# Nanobody mutants against a Caldithrix Hpt domain-containing protein

Target, an Hpt domain-containing protein from Caldithrix sp.: METLRIDPKKIEELKELVDEDDPDFLIGLLEDYMDNSEENLKAIRYAIQAKDTVTVVTTAHSLKGASSNIGAVNMTELSGQLEHLGRGQTLEGAVELIDQLEGEFVEVKCELEKETARAGKV

Starting nanobody (both chains are numbered sequentially): QVQLQESGGGLVQAGGSLRLSCAASGNIFGITYMGWYRQAPGKEREFVAGINSRRTYYADSVKGRFTISRDNAKNTVYLQMNSLKPEDTAVYYCAAFNLNIMKFYWGQGTQVTVSS

This is the structural model for those sequences.
Amino acid sequence: METLRIDPKKIEELKELVDEDDPDFLIGLLEDYMDNSEENLKAIRYAIQAKDTVTVVTTAHSLKGASSNIGAVNMTELSGQLEHLGRGQTLEGAVELIDQLEGEFVEVKCELEKETARAGKV
Amino acid sequence: QVQLQESGGGLVQAGGSLRLSCAASGNIFGITYMGWYRQAPGKEREFVAGINSRRTYYADSVKGRFTISRDNAKNTVYLQMNSLKPEDTAVYYCAAFNLNIMKFYWGQGTQVTVSS
């Protein structure tokens, strides 16, 4: 078993935000996270190649916030490092960070797809 | 700082149709989930339909009769309500959720009344 990538306390907090009469809210939220994160990762990589530090900062900030709220602890840490790097107006090391972030996303997506499949069996 | 404005409610005879609209305005960054909820007199608010980036969701009581859709260019969601029944009578609320800041937004509601 991989180390815990999703903090279960955060998932429980999300469940408490929803009325039990909305069983698809959590599923939809996690699906939105996966789709938005995939697009954000692509945008960050292109921004790094274009030396567009503003886009790196704003996109990494969004990814960090969403990742924190769903409990994706490594996504939160890595996107925070990338945000910090862009705020220093340097991209030295950014390719290594986005590579790590993309690799982490593959594992997080796999774990979240299990979660949405389990919840969607109603 | 998101405002949701519902419209399209009213009085209709059983078997009839209504189309609700909900326009979102303000700072809509990060909103990817929108949905419709309803509250009948003396009852708690209940889920009706939702839409996200991938698919639509429906309460069992409305499946096959109601359709949710979204026009992203207008930041508007719609609820097409067909084959209406008296038990569909309620105030219908539009909701939106922003995952980045963990915040729900609610509209003021629009009354739907279905007479026998």
């Amino acid at each position: 078993m991989e180390t815990l990538r999703i903090d279960p306390k955060k998932i429980e907090e999300l469940k408490e935000l929803v009325d039990e009469d909305d069983p698809d809210f959590l599923i939809g939220l996690l699906e939105d996270y996966m789709d938005n994160s995939e697009e954000n990762l692509k945008a960050i990589r292109y921004a790094i190649q274009a030396k567009d530090t503003v886009t790196v900062v704003t996109t990494a900030h969004s990814l960090k916030g969403a990742s924190s709220n769903i409990g994706a602890v490594n996504m939160t840490e890595l996107s925070g490092q990338l945000e910090h790097l862009g705020r220093g107006q340097t991209l030295e090391g950014a390719v290594e960070l986005i590579d790590q972030l993309e690799g982490e996303f593959v594992e997080v997506k796999c774990e979240l797809e299990k979660e949405t499949a389990r919840a969607g069996k109603v | 700082q998101v405002q949701l404005q519902e419209s399209g409610g009213g009085l209709v005879q059983a078997g009839g149709s209504l189309r609700l609209s909900c326009a979102a305005s303000g700072n809509i960054f990060g909103i990817t989930y929108m949905g419709w909820y309803r509250q009948a007199p003396g009852k708690e608010r209940e889920f009706v339909a939702g839409i996200n980036s991938r698919r639509t969701y429906y309460a069992d009581s409305v499946k096959g009769r109601f359709t949710i859709s979204r026009d992203n260019a207008k930041n508007t969601v719609y609820l097409q309500m067909n084959s209406l029944k008296p038990e569909d009578t309620a105030v219908y609320y539009c909701a939106a959720f922003n995952l980045n800041i963990m915040k729900f937004y609610w509209g003021q509601g629009t009354q739907v009344t279905v007479s026998s």

Every structure and binding outcome here is a computer prediction, not a measurement.

## 1. S53D

How does aspartate at binder position 53, in CDR2, compare with the starting design, the first incumbent?

Result: Predicted binding is greatly reduced, and the mutation is discarded. Ser53 hydrogen-bonds to the target's Asp32 and Asp35, whereas the mutant has no reliably modelled pose. A negative charge beside these carboxylates probably repels them.

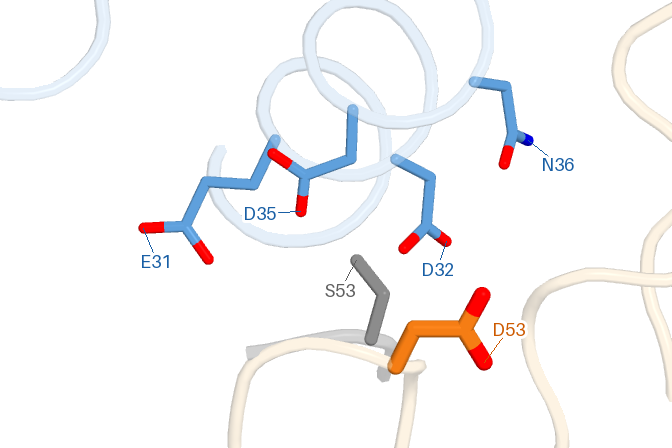
S53D near target Asp32 and Asp35, with the old side chain gray, the new one orange and target residues blue. Only one of the repeated predictions is pictured each time, with dashes for its possible hydrogen bonds; only those that persist from model to model count as bonds in the text.

## 2. T32W and M102L

What follows from tryptophan in CDR1 together with leucine in CDR3?

Result: Predicted binding is improved, making this the incumbent. Thr32 hydrogen-bonds to and packs against target Asp32, which Trp32 only grazes. Met102 touches target Leu14, Leu17 and Asn69, while Leu102 keeps just Asn69. These losses do not explain the gain, and neither mutation can be credited alone.

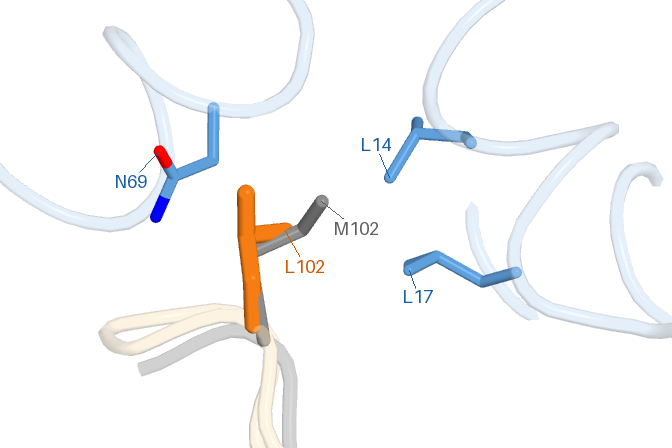
M102L beside target Leu14, Leu17 and Asn69.

## 3. Y57F and F104W

How does the binder fare with two aromatic swaps, in CDR2 and CDR3?

Result: It comes out ahead in the prediction, and both mutations are kept. Phe57 retains the tyrosine's contact with target Asp24 and adds Gly28. Trp104 still rests on target Phe25 but also hydrogen-bonds to the Leu17 backbone, which phenylalanine's ring cannot do. Binder Tyr33, Leu99 and Leu102 gain packing too, so a snugger overall fit may be responsible.

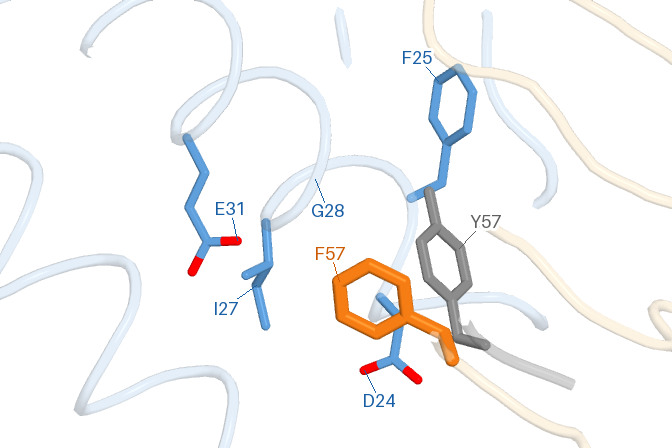
Y57F with target Asp24, Phe25 and Gly28.

## 4. W32R

What happens when arginine replaces the CDR1 tryptophan?

Result: Predicted affinity is lower, so Trp32 stays. Where tryptophan hardly meets the target, arginine packs on Asp32 and Asn36, hydrogen-bonds to Asn36 and forms a salt bridge with Glu39. However, the binder's neighboring Ile31 loses its packing on target Asp32, Tyr33 and Asn36, which may outweigh those gains.

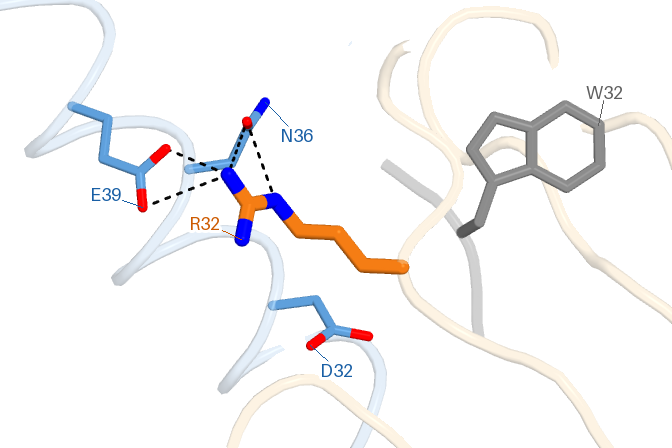
W32R near target Asp32, Asn36 and Glu39.

## 5. Y33G and R54Y

How do glycine in CDR1 and tyrosine in CDR2 compare with the incumbent?

Result: The mutant is inferior in the prediction and is dropped. Binder Tyr33 packs on target Phe25 and Gly28, while glycine only skims Phe25 and Leu29. Arg54 forms salt bridges with target Asp35 and Glu113, but Tyr54 finds no stable contact, and binder Ser53 loses its bond to Asp35. Losing the positive charge is a plausible cause, though the mutations are not separated.

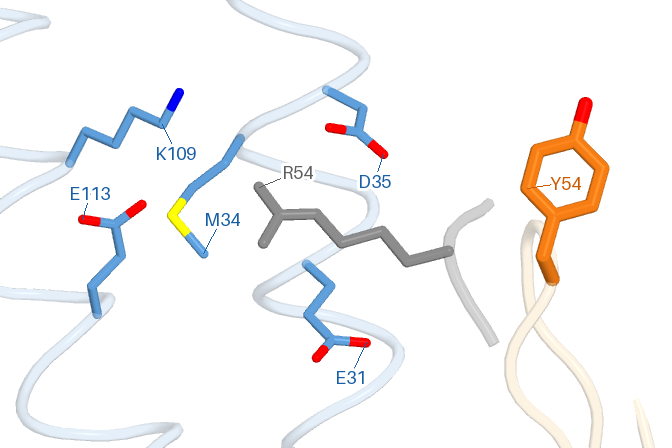
R54Y near target Glu31, Asp35 and Glu113.

## 6. G30R and L102N

What is the effect of arginine in CDR1 combined with asparagine in CDR3?

Result: The pair is expected to reduce affinity and is not kept. Position 30 stays peripheral, brushing target Glu39 instead of Ser62. Asn102 preserves leucine's contacts with target Leu17 and Asn69 and adds a hydrogen bond to the latter. A polar amide may suit Leu17 poorly, and binder Ile31 also loses its packing on target Asp32 and Tyr33.

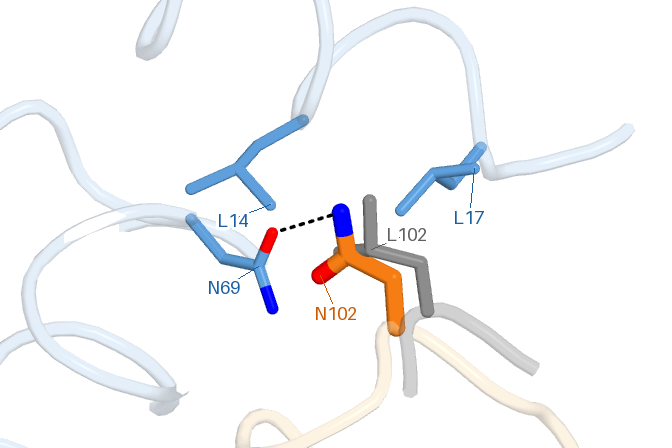
L102N beside target Leu14, Leu17 and Asn69.

## 7. N52R

How does arginine perform at position 52 of CDR2?

Result: Predicted affinity is far lower, so Asn52 remains. Asparagine hydrogen-bonds to target Glu31 and the Gly28 backbone. Arginine trades these for a bond to the Phe25 backbone and a salt bridge with Asp32. Binder Trp32 takes over the target contacts that Ile31 loses, suggesting that the long side chain forces a costly rearrangement.

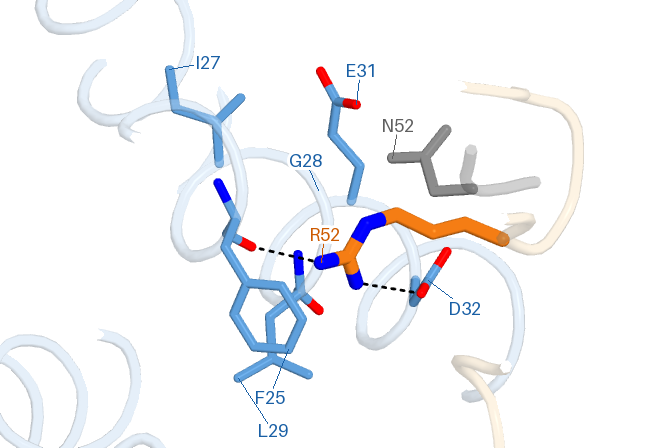
N52R among target Phe25, Gly28, Glu31 and Asp32.

## 8. R54N

What does asparagine do in place of Arg54 in CDR2?

Result: It comes out behind in the prediction, leaving the incumbent in place. A hydrogen bond to target Asp35 replaces arginine's salt bridges and packing, and binder Asn52 loses its bond to target Glu31. A short, neutral amide seems a weaker partner for this acidic patch.

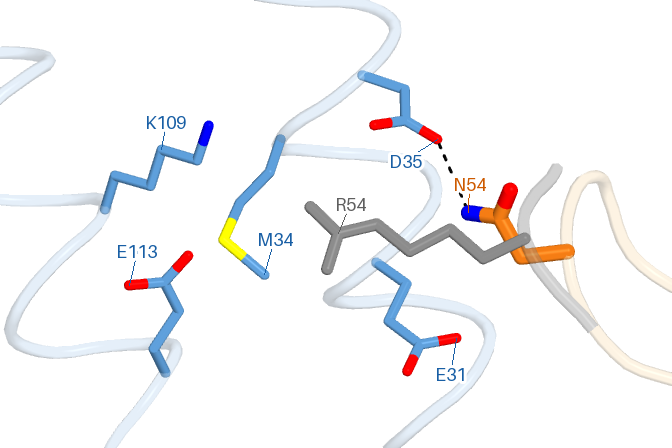
R54N near target Glu31, Asp35 and Glu113.

## 9. S53R and L102A

How does the binder respond to arginine in CDR2 plus alanine in CDR3?

Result: Predicted binding is reduced, and neither mutation is retained. Arg53 reaches target Glu39 for a salt bridge but gives up serine's side-chain hydrogen bonds to Asp32 and Asp35. Alanine keeps leucine's contact with target Asn69 but not Leu17, and binder Ile31 loses its packing. Any of these losses could contribute.

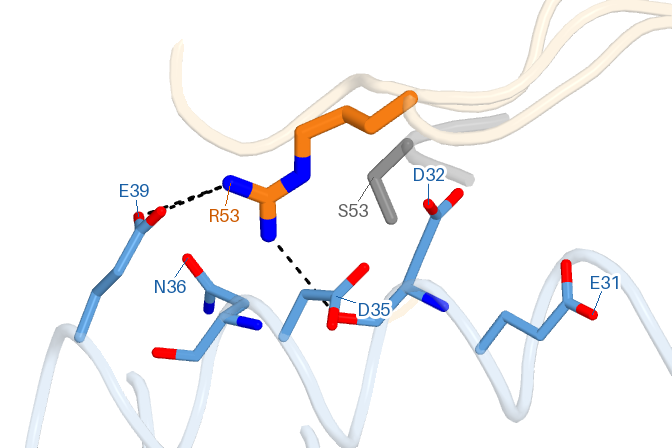
S53R near target Asp32, Asp35 and Glu39.

## 10. W32I

How does isoleucine compare with tryptophan in CDR1?

Result: Isoleucine is expected to reduce affinity, so tryptophan stays. Ile32 packs against target Asp32, which tryptophan scarcely reaches, while binder Tyr33 loses contact with target Gly28. The contacts offer no clear explanation, though tryptophan may help indirectly by shaping the loop.

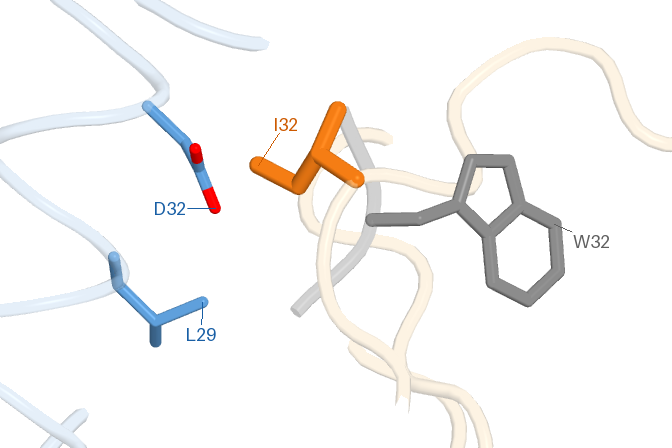
W32I near target Leu29 and Asp32.

## 11. Y33V

What happens when the binder's CDR1 tyrosine becomes valine?

Result: Predicted affinity is higher, and this mutant becomes the incumbent. Valine keeps the contact with target Phe25 and exchanges Gly28 for Leu29. Binder Arg55 gains a salt bridge to target Asp24, Phe57 shifts from Gly28 to Phe25, and Phe97 reaches Val18. Removing the bulky ring may let the surrounding residues settle against the target.

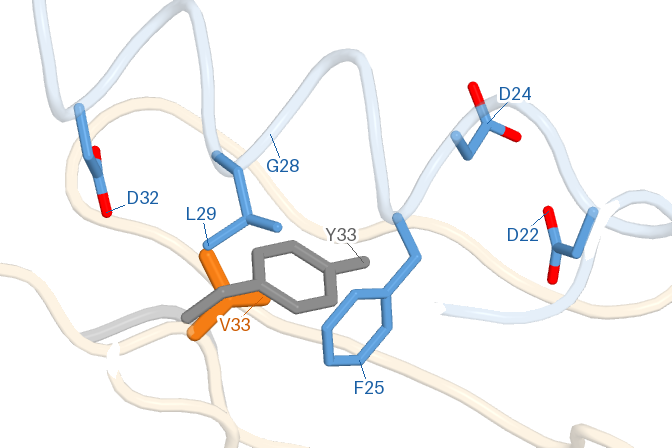
Y33V beside target Phe25, Gly28 and Leu29.

## 12. R55F and I101F

What comes of placing phenylalanine in both CDR2 and CDR3?

Result: This mutant is inferior in the prediction and is set aside. Phe55 merely packs on target Glu31, where arginine forms salt bridges with both Asp24 and Glu31. Position 101 hardly touches target Asn69 in either form, and binder Asn100 loses a hydrogen bond to target Ser62. The lost charge pairing is the likelier, though unisolated, cause.

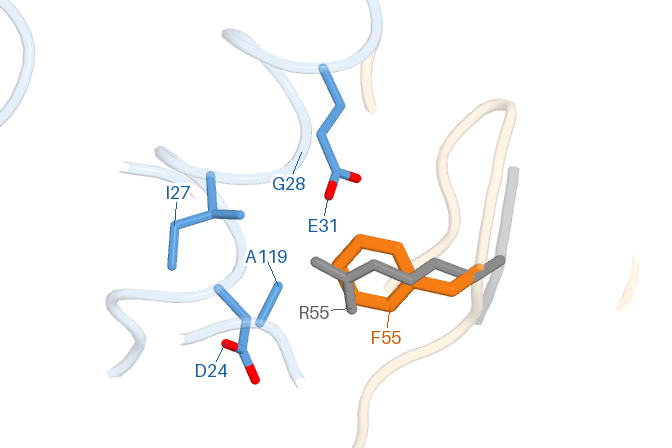
R55F near target Asp24 and Glu31.

## 13. R54W

How does tryptophan fare at position 54 of CDR2?

Result: Predicted binding is sharply reduced, so Arg54 is kept. Tryptophan lies against target Asp35 without arginine's salt bridge or its packing on Glu31, and binder Ser53 loses its hydrogen bond to Asp35. The large ring probably covers the carboxylate without satisfying it.

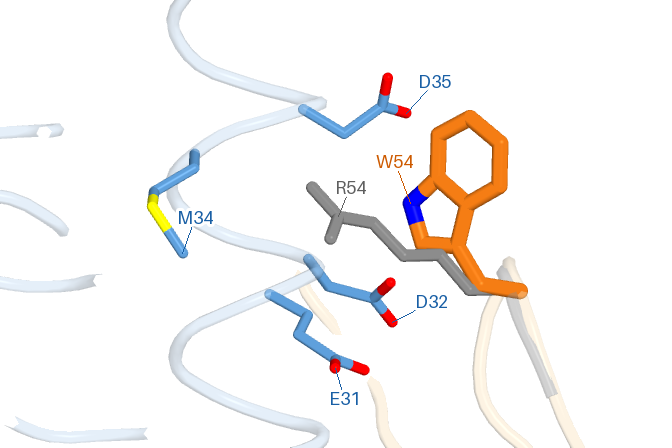
R54W near target Glu31 and Asp35.

## 14. V33G and F57Y

What is the effect of glycine in CDR1 alongside tyrosine in CDR2?

Result: Predicted binding is essentially unchanged, and the incumbent stands. Glycine has only glancing contact with target Phe25 and Leu29, where valine packs. Tyr57 meets target Asp24 and Phe25 just as phenylalanine does. Unless the mutations offset each other, valine's earlier benefit may owe more to its small size than to its own packing.

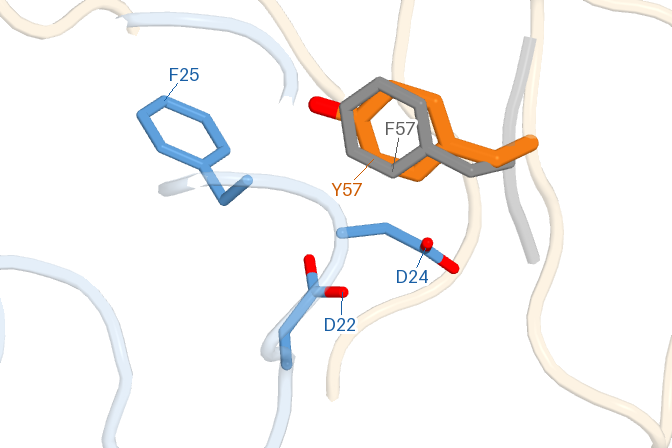
F57Y beside target Asp24 and Phe25.

## 15. R54H

How does histidine compare with the same CDR2 arginine?

Result: It comes out far behind in the prediction and is discarded. His54 packs on target Glu31 and Asp35, but a hydrogen bond replaces the salt bridge to Asp35. Histidine is shorter and mostly neutral, so this result, like the other replacements here, suggests a need for arginine's charge and reach.

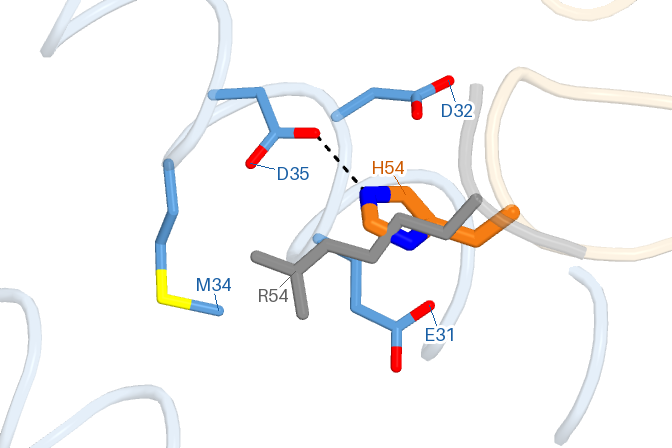
R54H near target Glu31 and Asp35.

## 16. S53T and F57M

What follows from threonine and methionine together in CDR2?

Result: Predicted affinity is much lower, and both mutations are dropped. Thr53 keeps serine's hydrogen bonds and adds packing on target Asp32. Met57 touches target Asp24 but loses the ring's contact with Phe25, and binder Arg55 loses its salt bridge to Asp24. Lost aromatic packing or crowding by threonine's methyl group could be responsible.

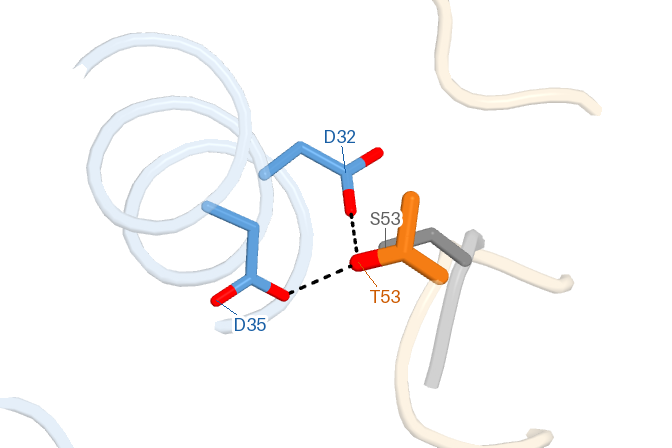
S53T beside target Asp32 and Asp35.

## 17. V33L and N52R

How do leucine in CDR1 and arginine in CDR2 perform together?

Result: The pair is expected to reduce affinity greatly, so the incumbent remains. Leu33 contacts target Phe25 and Leu29 as valine does. Arg52 only packs on target Gly28, without asparagine's hydrogen bonds, while binder Arg55, Phe57 and Phe97 each lose contacts. N52R also fares badly alone, making it the likelier cause.

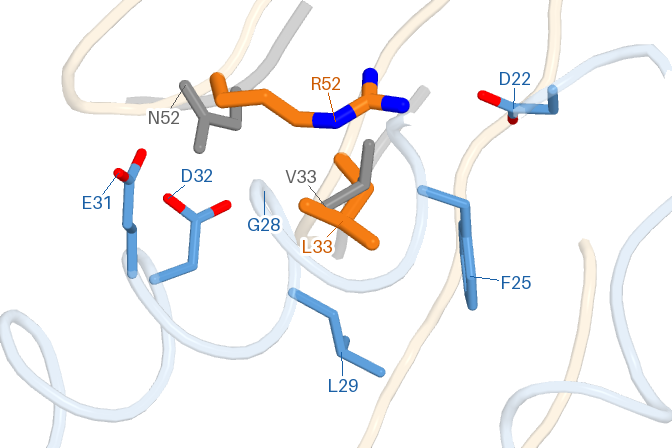
N52R and V33L near target Phe25, Gly28, Leu29 and Glu31.

## The final design

The best design is mutant 11, which carries T32W, Y33V, Y57F, M102L and F104W. Its predicted binding is far better than the starting nanobody's, and its interface is modelled with confidence.

Final sequence: QVQLQESGGGLVQAGGSLRLSCAASGNIFGIWVMGWYRQAPGKEREFVAGINSRRTFYADSVKGRFTISRDNAKNTVYLQMNSLKPEDTAVYYCAAFNLNILKWYWGQGTQVTVSS

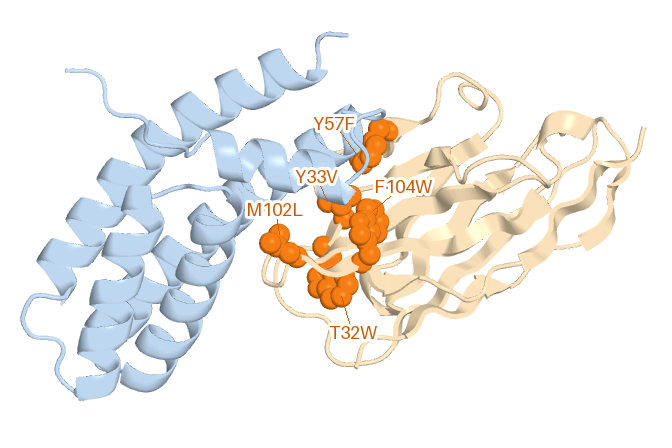
The final complex, with the target pale blue, the binder pale orange and the side chains that differ from the start as orange spheres.

## What this target wants from a binder

Along the target's acidic stretch of Asp24, Glu31, Asp32 and Asp35, the predictions favor a precise CDR2 arrangement: compact hydrogen-bonding residues at Asn52 and Ser53, followed by positive charges at Arg54 and Arg55.

The target's nonpolar patch of Leu14, Leu17, Val18, Phe25 and Leu29 is best met by hydrophobic binder residues: Phe97, Leu99, Leu102 and Trp104, an aromatic ring at 57 and a small side chain at 33. Binder Asn100 adds hydrogen bonds to target Ser62 and Asn69. In CDR1, Ile31 packs on the target, and Trp32 is preferred to arginine or isoleucine despite little direct contact.

The predictions argue against a negative charge at binder position 53, neutral replacements at 54 and changes that dislodge Ile31. Nor does an acidic target welcome arginine everywhere: mutants placing it at 30, 32, 52 or 53 all fall behind in the prediction, even when a new salt bridge forms.